The target is a sigma factor from Actinomycetes, or possibly one domain of it. Sigma factors direct bacterial RNA polymerase to promoters.

Target sequence: MADRAIFQDFVVARSDRLLRFAYLLTHDWATAEDLLQESLAKAWFAWPGIDEPEAYVRRVLITTYTGVPVANSENPTDIALNCGY

The binder is a nanobody with this starting sequence: QVQLVESGGGLVQPGGSLRLSCAASGFSISIYAMGWFRQDPGKEREFVAALNALLDITAYADSVKGRFTISRDNAKNTLYLQMNNPKPEDTAVYYCARYRFLAITPDPSYVTYWGQGTQVTVSS

Structure prediction before any mutation:
């Protein structure tokens, strides 16, 4: 499967909205861009198991920024996430 | 601060070769989408090549495909453009670019950061 192409299409289609969401968390565009980039990288490494990519990335943005899981973890490495931001 | 500093431009003869470098600071190039654009005076910036380092995807403008190669060295945090068999039409100011997101596209409006540019002149 051409997962790279599908992921890139998702990024092109959704990243402006996701950046604005990240800005609402960070209140700084440069920090929001870095947060989104980090979250998209995490989503890429988890991509085969994701059904709802935009919702997943929004949750990763929140958990990466706050260090607190928002719901049941969909990120395999997120069992005991406690990242200070 | 994000900075992109191009170097390696200059005069080259047709059929020769030249390698442009873009030293990045303020971020790691290993997960960003980056590229090269070029510009003639009075014209809009034209896409040349791009690389999405995370996805291992590259793209080239048709006019340079097979002649130019984009690459990177993560340890040096540097993006490269190898220009083989340059033609007089390749004469331009070449700009290093970092895209807004993990997406590569010929559209320069997706670029967040530009370098200052380096002149490449292909003599006839």
């Amino acid at each position: 499967m051409a997962d790279r192409a599908i992921f890139q299409d998702f990024v092109v289609a959704r990243s402006d909205r996701l950046l604005r969401f990240a800005y609402l968390l960070t209140h700084d565009w440069a920090t929001a861009e870095d947060l989104l980039q980090e979250s998209l990288a995490k989503a890429w490494f988890a991509w085969p198991g994701i059904d709802e990519p935009e919702a997943y990335v929004r949750r990763v943005l929140i958990t990466t920024y706050t260090g607190v899981p928002v719901a049941n973890s969909e990120n395999p490495t997120d069992i005991a996430l406690n990242c200070g931001y | 601060q994000v900075q992109l500093v191009e170097s390696g431009g200059g005069l080259v003869q047709p059929g020769g070769s030249l390698r442009l470098s873009c030293a990045a600071s303020g971020f790691s190039i290993s997960i960003y989408a980056m590229g090269w654009f070029r510009q003639d005076p009075g014209k809009e910036r034209e896409f040349v090549a791009a690389l999405n380092a995370l996805l291992d995807i590259t793209a080239y403008a048709d006019s340079v495909k097979g002649r130019f190669t984009i690459s990177r060295d993560n340890a040096k945090n540097t993006l490269y453009l190898q220009m083989n068999n340059p033609k007089p039409e390749d004469t331009a100011v070449y700009y290093c670019a970092r895209y807004r997101f993990l997406a590569i596209t010929p559209d320069p409006s997706y670029v967040t950061y530009w370098g200052q540019g380096t002149q490449v002149t292909v003599s006839s």

The site is helical. One stretch of the target runs from R4 to L19 and another from A30 to F45, with acidic residues at D16, E33 and D34 and nonpolar ones such as F7, V11, L40, W44 and F45. Every interface here is generated by a model, and every effect on binding is computed from it, never measured. Numbering is sequential along each chain and follows no antibody scheme. Each step makes substitutions in the running best, which at first is the starting design.

Step 1 makes I31L and Y110L. The binder's I31, in CDR1, packs against the target's Q37 and hydrogen-bonds to it through the backbone. Y110, in CDR3, has no lasting contact. Does this pair hurt binding?

Prediction: No, it is essentially neutral, and the running best stays. L31 keeps the backbone bond but loses the packing, and L110 still makes no steady contact. New contacts elsewhere, including a salt bridge from the binder's R100 to the target's E33, may offset the loss.

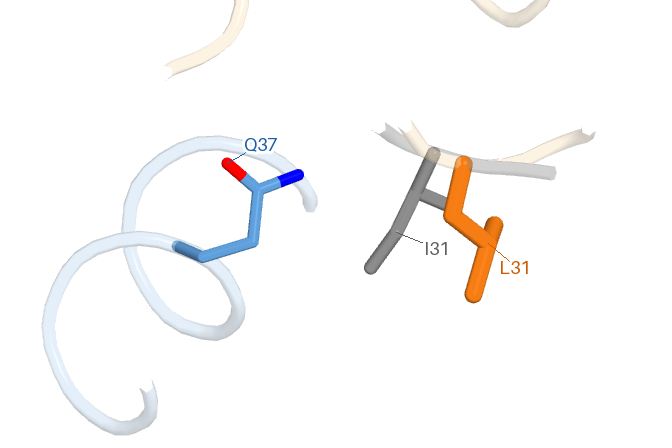
I31L beside the target's Q37, with the old side chain gray, the new one orange and target residues blue. Here and below, any dashes link polar atoms that lie close in one sampled model; a bond that most other predictions lack is treated as absent in the text.

Step 2 makes L54N, R100M and F101S. In CDR2, L54 rests on the target's A41, W44 and F45. In CDR3, R100 grazes the target's D16, L19 and E33, and F101 lies against S15 and D16. Does the variant bind more or less avidly?

Prediction: Less avidly, it seems, so it is dropped. The model cannot place it reliably. A polar asparagine probably suits the aromatic patch poorly, though any of the substitutions could contribute.

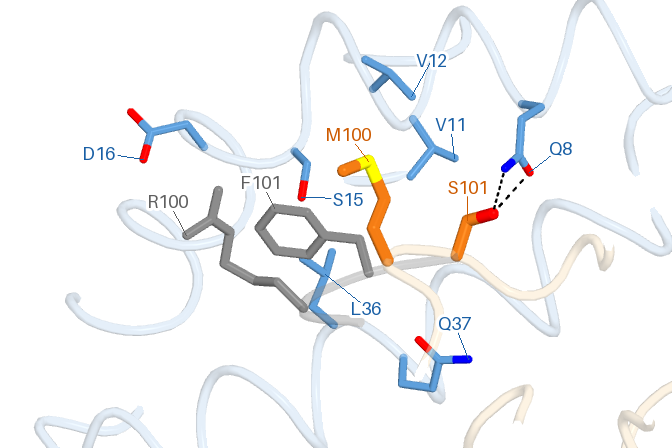
F101S and R100M, with target residues including S15, D16 and L36.

Step 3 makes N52H and L54V in CDR2. N52 only brushes the target's Q8, while L54 covers A41, W44 and F45. Does the variant lose affinity?

Prediction: No, affinity is roughly preserved, and the running best stays. Valine keeps position 54 nonpolar, which may be enough, but the pose is too uncertain to confirm that.

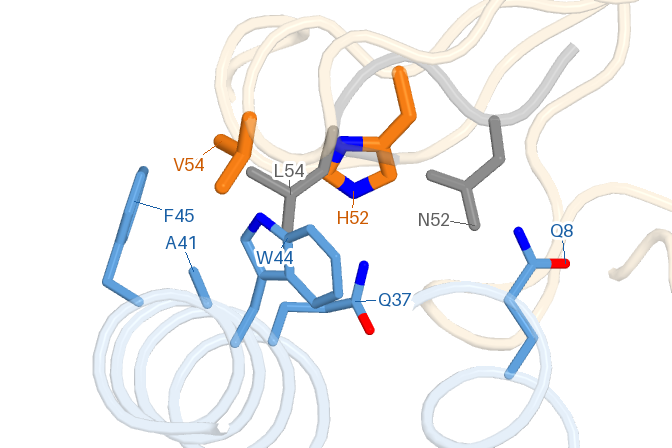
L54V and N52H, with the target's Q8, A41, W44 and F45.

Step 4 makes L55N and R100N. L55, in CDR2, nestles against the target's F7, Q8 and W44, with a backbone hydrogen bond to R4. R100 makes only glancing contacts. What does this pair do to affinity?

Prediction: It lowers it, and the pair is set aside. No dependable pose emerges. Asparagine plausibly covers the target's aromatic rings less well than leucine, although losing the binder's arginine near acidic residues could also matter.

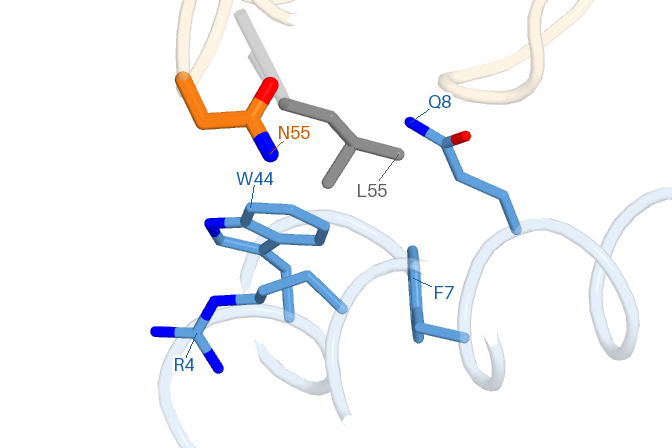
L55N, with the target's R4, F7, Q8 and W44.

Step 5 makes Y32E and L54D. Y32, in CDR1, hydrogen-bonds to the target's D34 and leans on Q37. L54 sits on the patch around the target's W44. Does this improve or worsen binding?

Prediction: It worsens it, and neither substitution is kept. The placement is uncertain, but one new carboxylate would face the target's acidic D34 and the other a nonpolar surface. Both are likely to be costly.

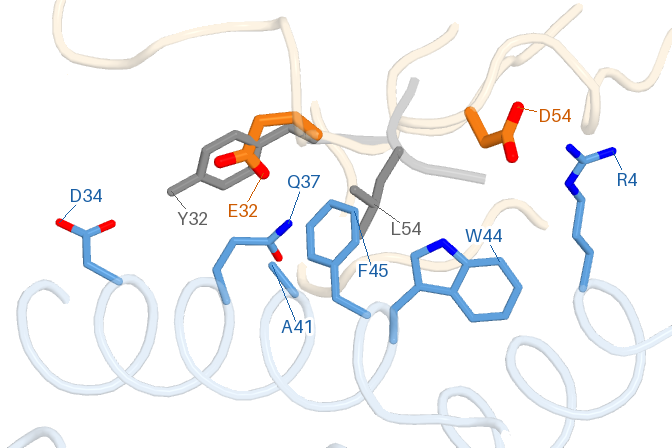
L54D and Y32E laid onto the earlier design's pose, with target residues including D34, Q37, W44 and F45.

Step 6 makes R98S and Y113F in CDR3. R98 forms a salt bridge with the target's E33, which Y113 hardly reaches. How is the thermodynamic favourability of binding affected?

Prediction: It goes down, so the starting design remains the running best. The model gives no trustworthy pose. Serine is too short and lacks the charge to replace arginine, making the salt bridge the likelier loss.

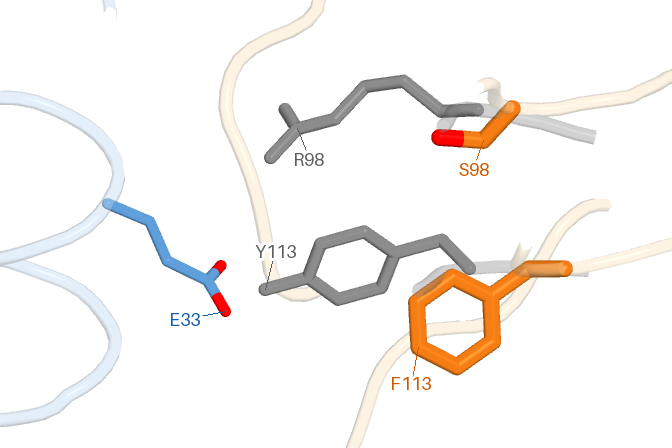
R98S and Y113F near the target's E33.

Step 7 makes Y32K and T112S. Y32 contacts the target's D34 and Q37, and T112, in CDR3, just skims E33. Does this pair hurt binding?

Prediction: No, it helps greatly, and the variant becomes the running best. K32 hydrogen-bonds to the target's Q37, and S112 to E33. The binder's N52 and the backbone of its I104 gain hydrogen bonds to the target's Q8, and its L102 gains packing on A41. A positive charge and a better placed hydroxyl could each suit this acidic region, so the credit cannot be divided.

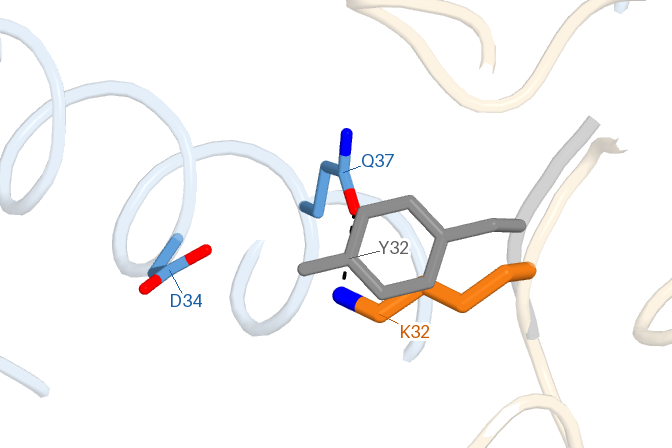
Y32K, with the target's D34 and Q37.

Step 8 makes I57T, F101G and S109G. I57, in CDR2, lies against the target's R4 and Q8. F101 now spans the target's V11, S15, D16, L19 and L36, while S109 has no stable contact. Does the variant bind more or less avidly?

Prediction: Much less avidly, it seems, and it is discarded. Its pose is unresolved. Removing a broadly packed ring may leave a gap that this version of the loop cannot make up for.

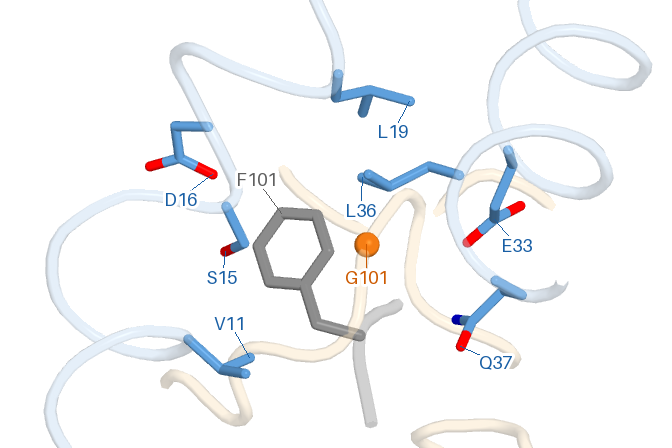
F101G, with target residues including V11, S15, D16, L19 and L36.

Step 9 makes F101G and A103Y. F101 bridges both stretches of the site, and A103, also in CDR3, touches the target's Q8 and V11. Does the variant lose affinity?

Prediction: Yes, a great deal is lost, and the running best stays. With no reliable pose, the cause is unclear, but a new ring at 103 apparently does not replace the one at 101 in this setting.

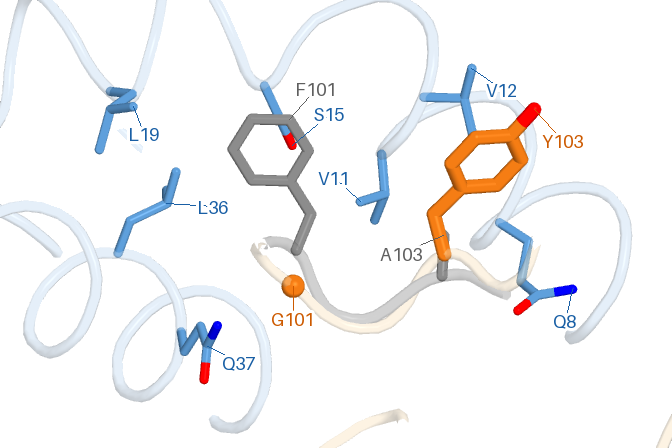
A103Y and F101G laid onto the earlier design's pose, with target residues including Q8, V11, V12 and S15.

Step 10 makes I57T and A103Y. I57 contacts the target's R4 and Q8, and A103 its Q8 and V11. What does this pair do to affinity?

Prediction: It raises it, giving a new running best. T57 retains the target's R4, and Y103 lies on V11 and V12, where a broad ring can plausibly bury more nonpolar surface than a methyl group. The binder's I31 gains packing on the target's A41, and its L54 on F7, while the three extra contacts from step 7 to Q8 and A41 disappear. Both substitutions appeared in steps 8 and 9, which points to F101G as the likely trouble there.

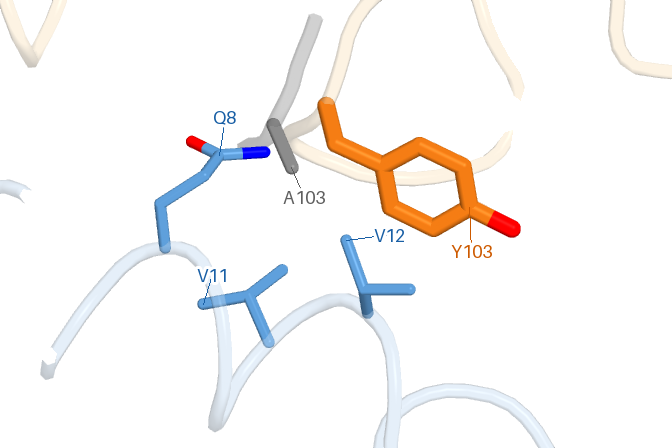
A103Y, with the target's Q8, V11 and V12.

Step 11 makes F101G and L102G. F101 rests on the target's S15, D16, L19 and L36, and its neighbour L102 on Q37 and L40. Does this improve or worsen binding?

Prediction: It worsens it, and the running best stays. Both glycines only graze the target. The binder's R100 gains a salt bridge to the target's D16, but its K32 trades a hydrogen bond to Q37 for packing. The rearrangement apparently does not repay the lost side chains.

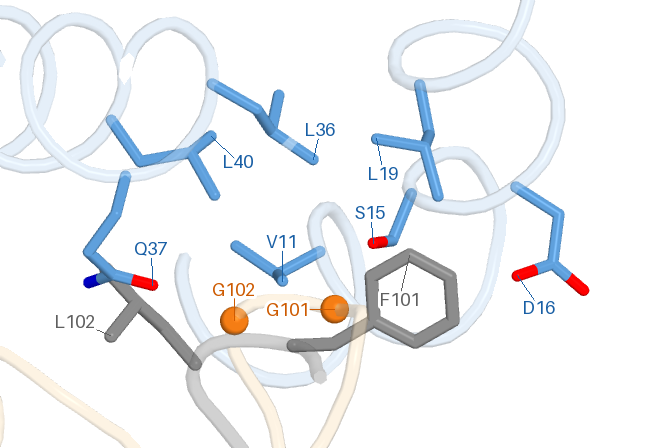
F101G and L102G, with target residues including S15, L19, L36, Q37 and L40.

Step 12 makes L102G and P106S. L102 packs against the target's Q37 and L40, while P106, further along CDR3, has no persistent contact. How is the thermodynamic favourability of binding affected?

Prediction: It falls sharply, and the pair is dropped. G102 scarcely reaches the target's V11 and Q37, and S106 adds no steady contact. Lost packing is a likely cost here, and removing proline may also loosen the loop.

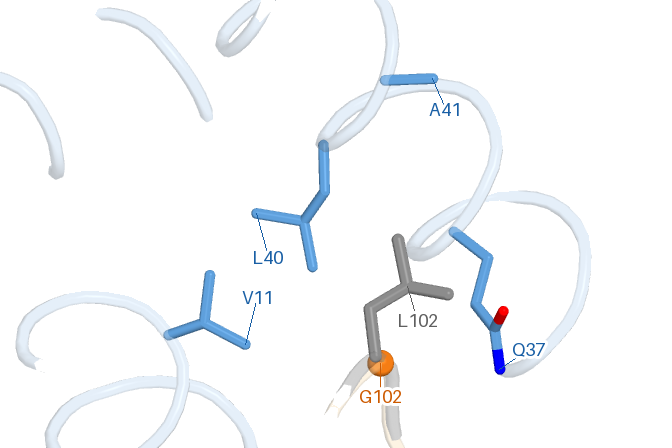
L102G, with the target's V11, Q37, L40 and A41.

Step 13 makes L102G and Y110K. L102 sits on the target's Q37 and L40, and Y110 makes no regular contact. Does this pair hurt binding?

Prediction: Yes, binding suffers badly, and the running best stays. G102 makes only faint contacts and K110 no steady ones. The binder's F101 also loses the target's L36, and its L54 loses F7. Together with step 12, this suggests that glycine at 102 is poorly tolerated while phenylalanine remains at 101.

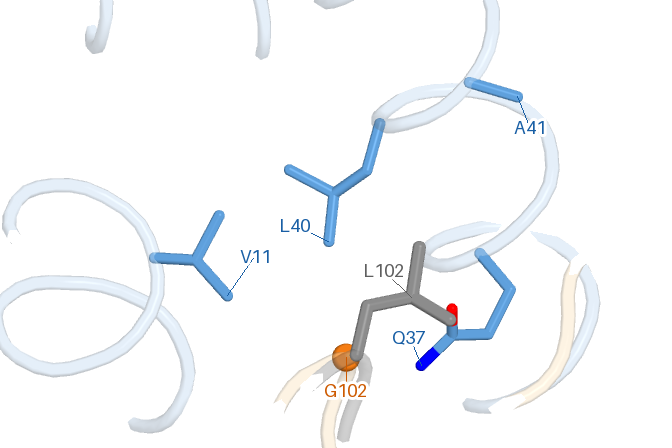
L102G, with the target's V11, Q37, L40 and A41.

Step 14 makes Y99L, F101G and T105S, all in CDR3. The backbone of Y99 hydrogen-bonds to the target's Q37, F101 covers S15, D16, L19 and L36, and T105 has no lasting contact. Does the variant bind more or less avidly?

Prediction: Far less avidly, it seems, so it is not kept. The model cannot settle on a pose. As in steps 8 and 9, glycine at 101 sits beside leucine at 102, a pairing that appears unfavourable.

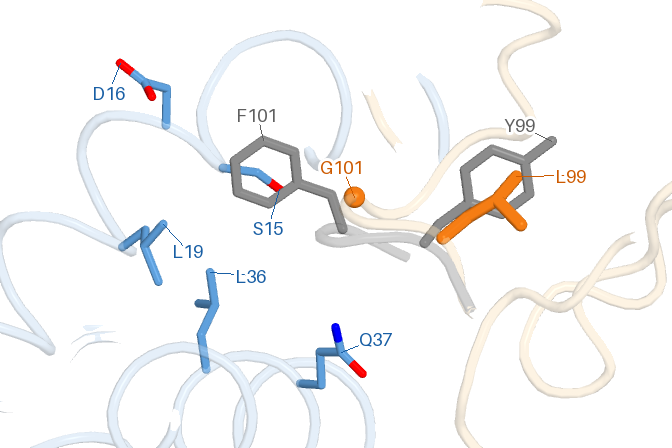
F101G and Y99L laid onto the earlier design's pose, with the target's S15, D16, L19, L36 and Q37.

Step 15 makes L54I, L55I and R98L. Between them, the two leucines cover the target's R4, F7, Q8, A41, W44 and F45. R98 forms salt bridges with the target's E33 and D34. Does the variant lose affinity?

Prediction: Yes, heavily, and the running best stays. The pose is doubtful. Leucine at 98 cannot pair with acids, which echoes step 6, though isoleucine's different branching may also disturb the CDR2 fit.

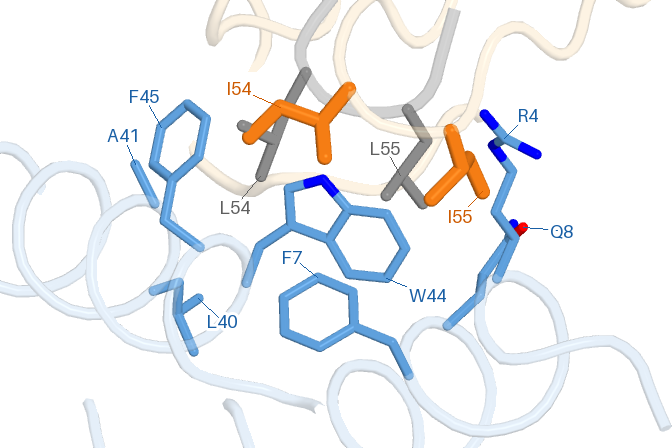
L55I and L54I, with target residues including F7, A41, W44 and F45.

Step 16 makes D56S, L102V and Y113F. D56, in CDR2, has no steady contact. L102 meets the target's Q37 and L40, and Y113 brushes A30 and E33. What does this set do to affinity?

Prediction: It lowers it greatly, and the set is dropped. There is no reliable placement to explain why. Shortening residue 102 beside F101 may again be costly, but Y113F also appeared in step 6 and cannot be cleared.

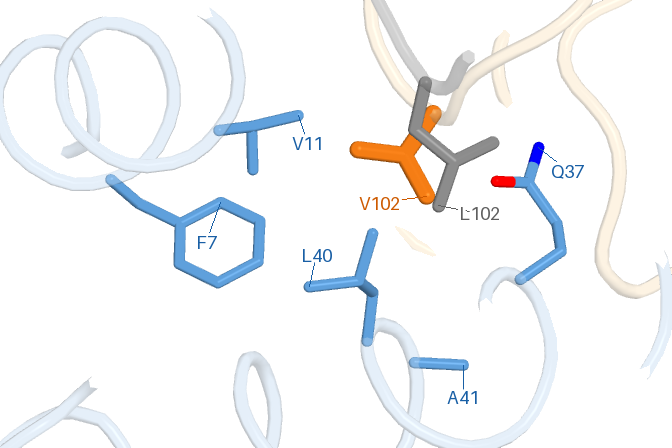
L102V, with target residues including V11, Q37 and L40.

Step 17 makes K32Y, F101G and L102G. K32 forms a salt bridge with the target's D34 and a hydrogen bond to Q37. F101 lies on the target's S15, D16, L19 and L36, and L102 on Q37 and L40. Does this improve or worsen binding?

Prediction: It improves it, and the variant becomes the running best. Y32 hydrogen-bonds to the target's D34 and packs on Q37. The backbone of G101 bonds to the target's S15, which Y103 now also covers, while G102 makes little contact. The binder's Y99 and R100 lose backbone bonds to the target's Q37, and its L54 loses F7.

This variant differs from step 11 only at position 32, so tyrosine is predicted to beat lysine when both glycines are present. Perhaps the glycines let the loop settle against the target's S15 while the tyrosine ring covers Q37 in place of L102.

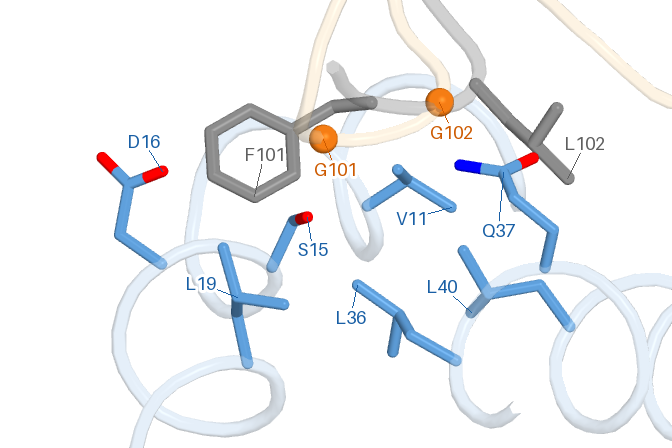
F101G and L102G, with target residues including V11, S15, Q37 and L40.

The step 17 design is the best overall, with a confidently modelled interface and far better predicted binding than the start. It carries I57T, F101G, L102G, A103Y and T112S, with position 32 back to tyrosine.

Final sequence: QVQLVESGGGLVQPGGSLRLSCAASGFSISIYAMGWFRQDPGKEREFVAALNALLDTTAYADSVKGRFTISRDNAKNTLYLQMNNPKPEDTAVYYCARYRGGYITPDPSYVSYWGQGTQVTVSS

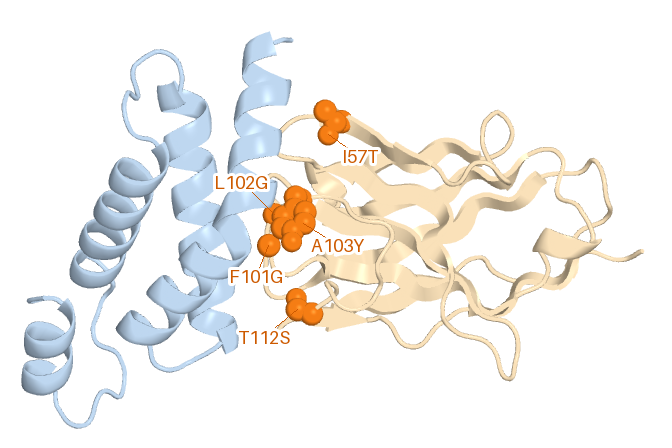
The final complex, with the target pale blue, the binder pale orange and side chains that differ from the start as orange spheres.

For this target, the predictions favor nonpolar side chains at binder positions 54 and 55, covering the target's F7, A41, W44 and F45. Leucine serves at both, and valine may be tolerated at 54. They favor arginine at 98 against the target's E33 and D34, with serine at 112 hydrogen-bonding to E33 and arginine at 100 lying along L19 and E33. The binder's I31 and Y32 cover the target's Q37, and a tyrosine at 103 covers V11, V12 and S15. Threonine suffices at 57, against the target's R4.

Binder positions 32, 101 and 102 are best chosen together. The predictions support lysine at 32 with F101 and L102, and prefer tyrosine at 32 with two glycines, both in designs carrying Y103. They disfavor shrinking only one of 101 and 102, putting polar or charged residues at 54 or 55, placing an acid at 32, and removing the charge at 98. Each of these was tried alongside other substitutions, so these cautions are inferences.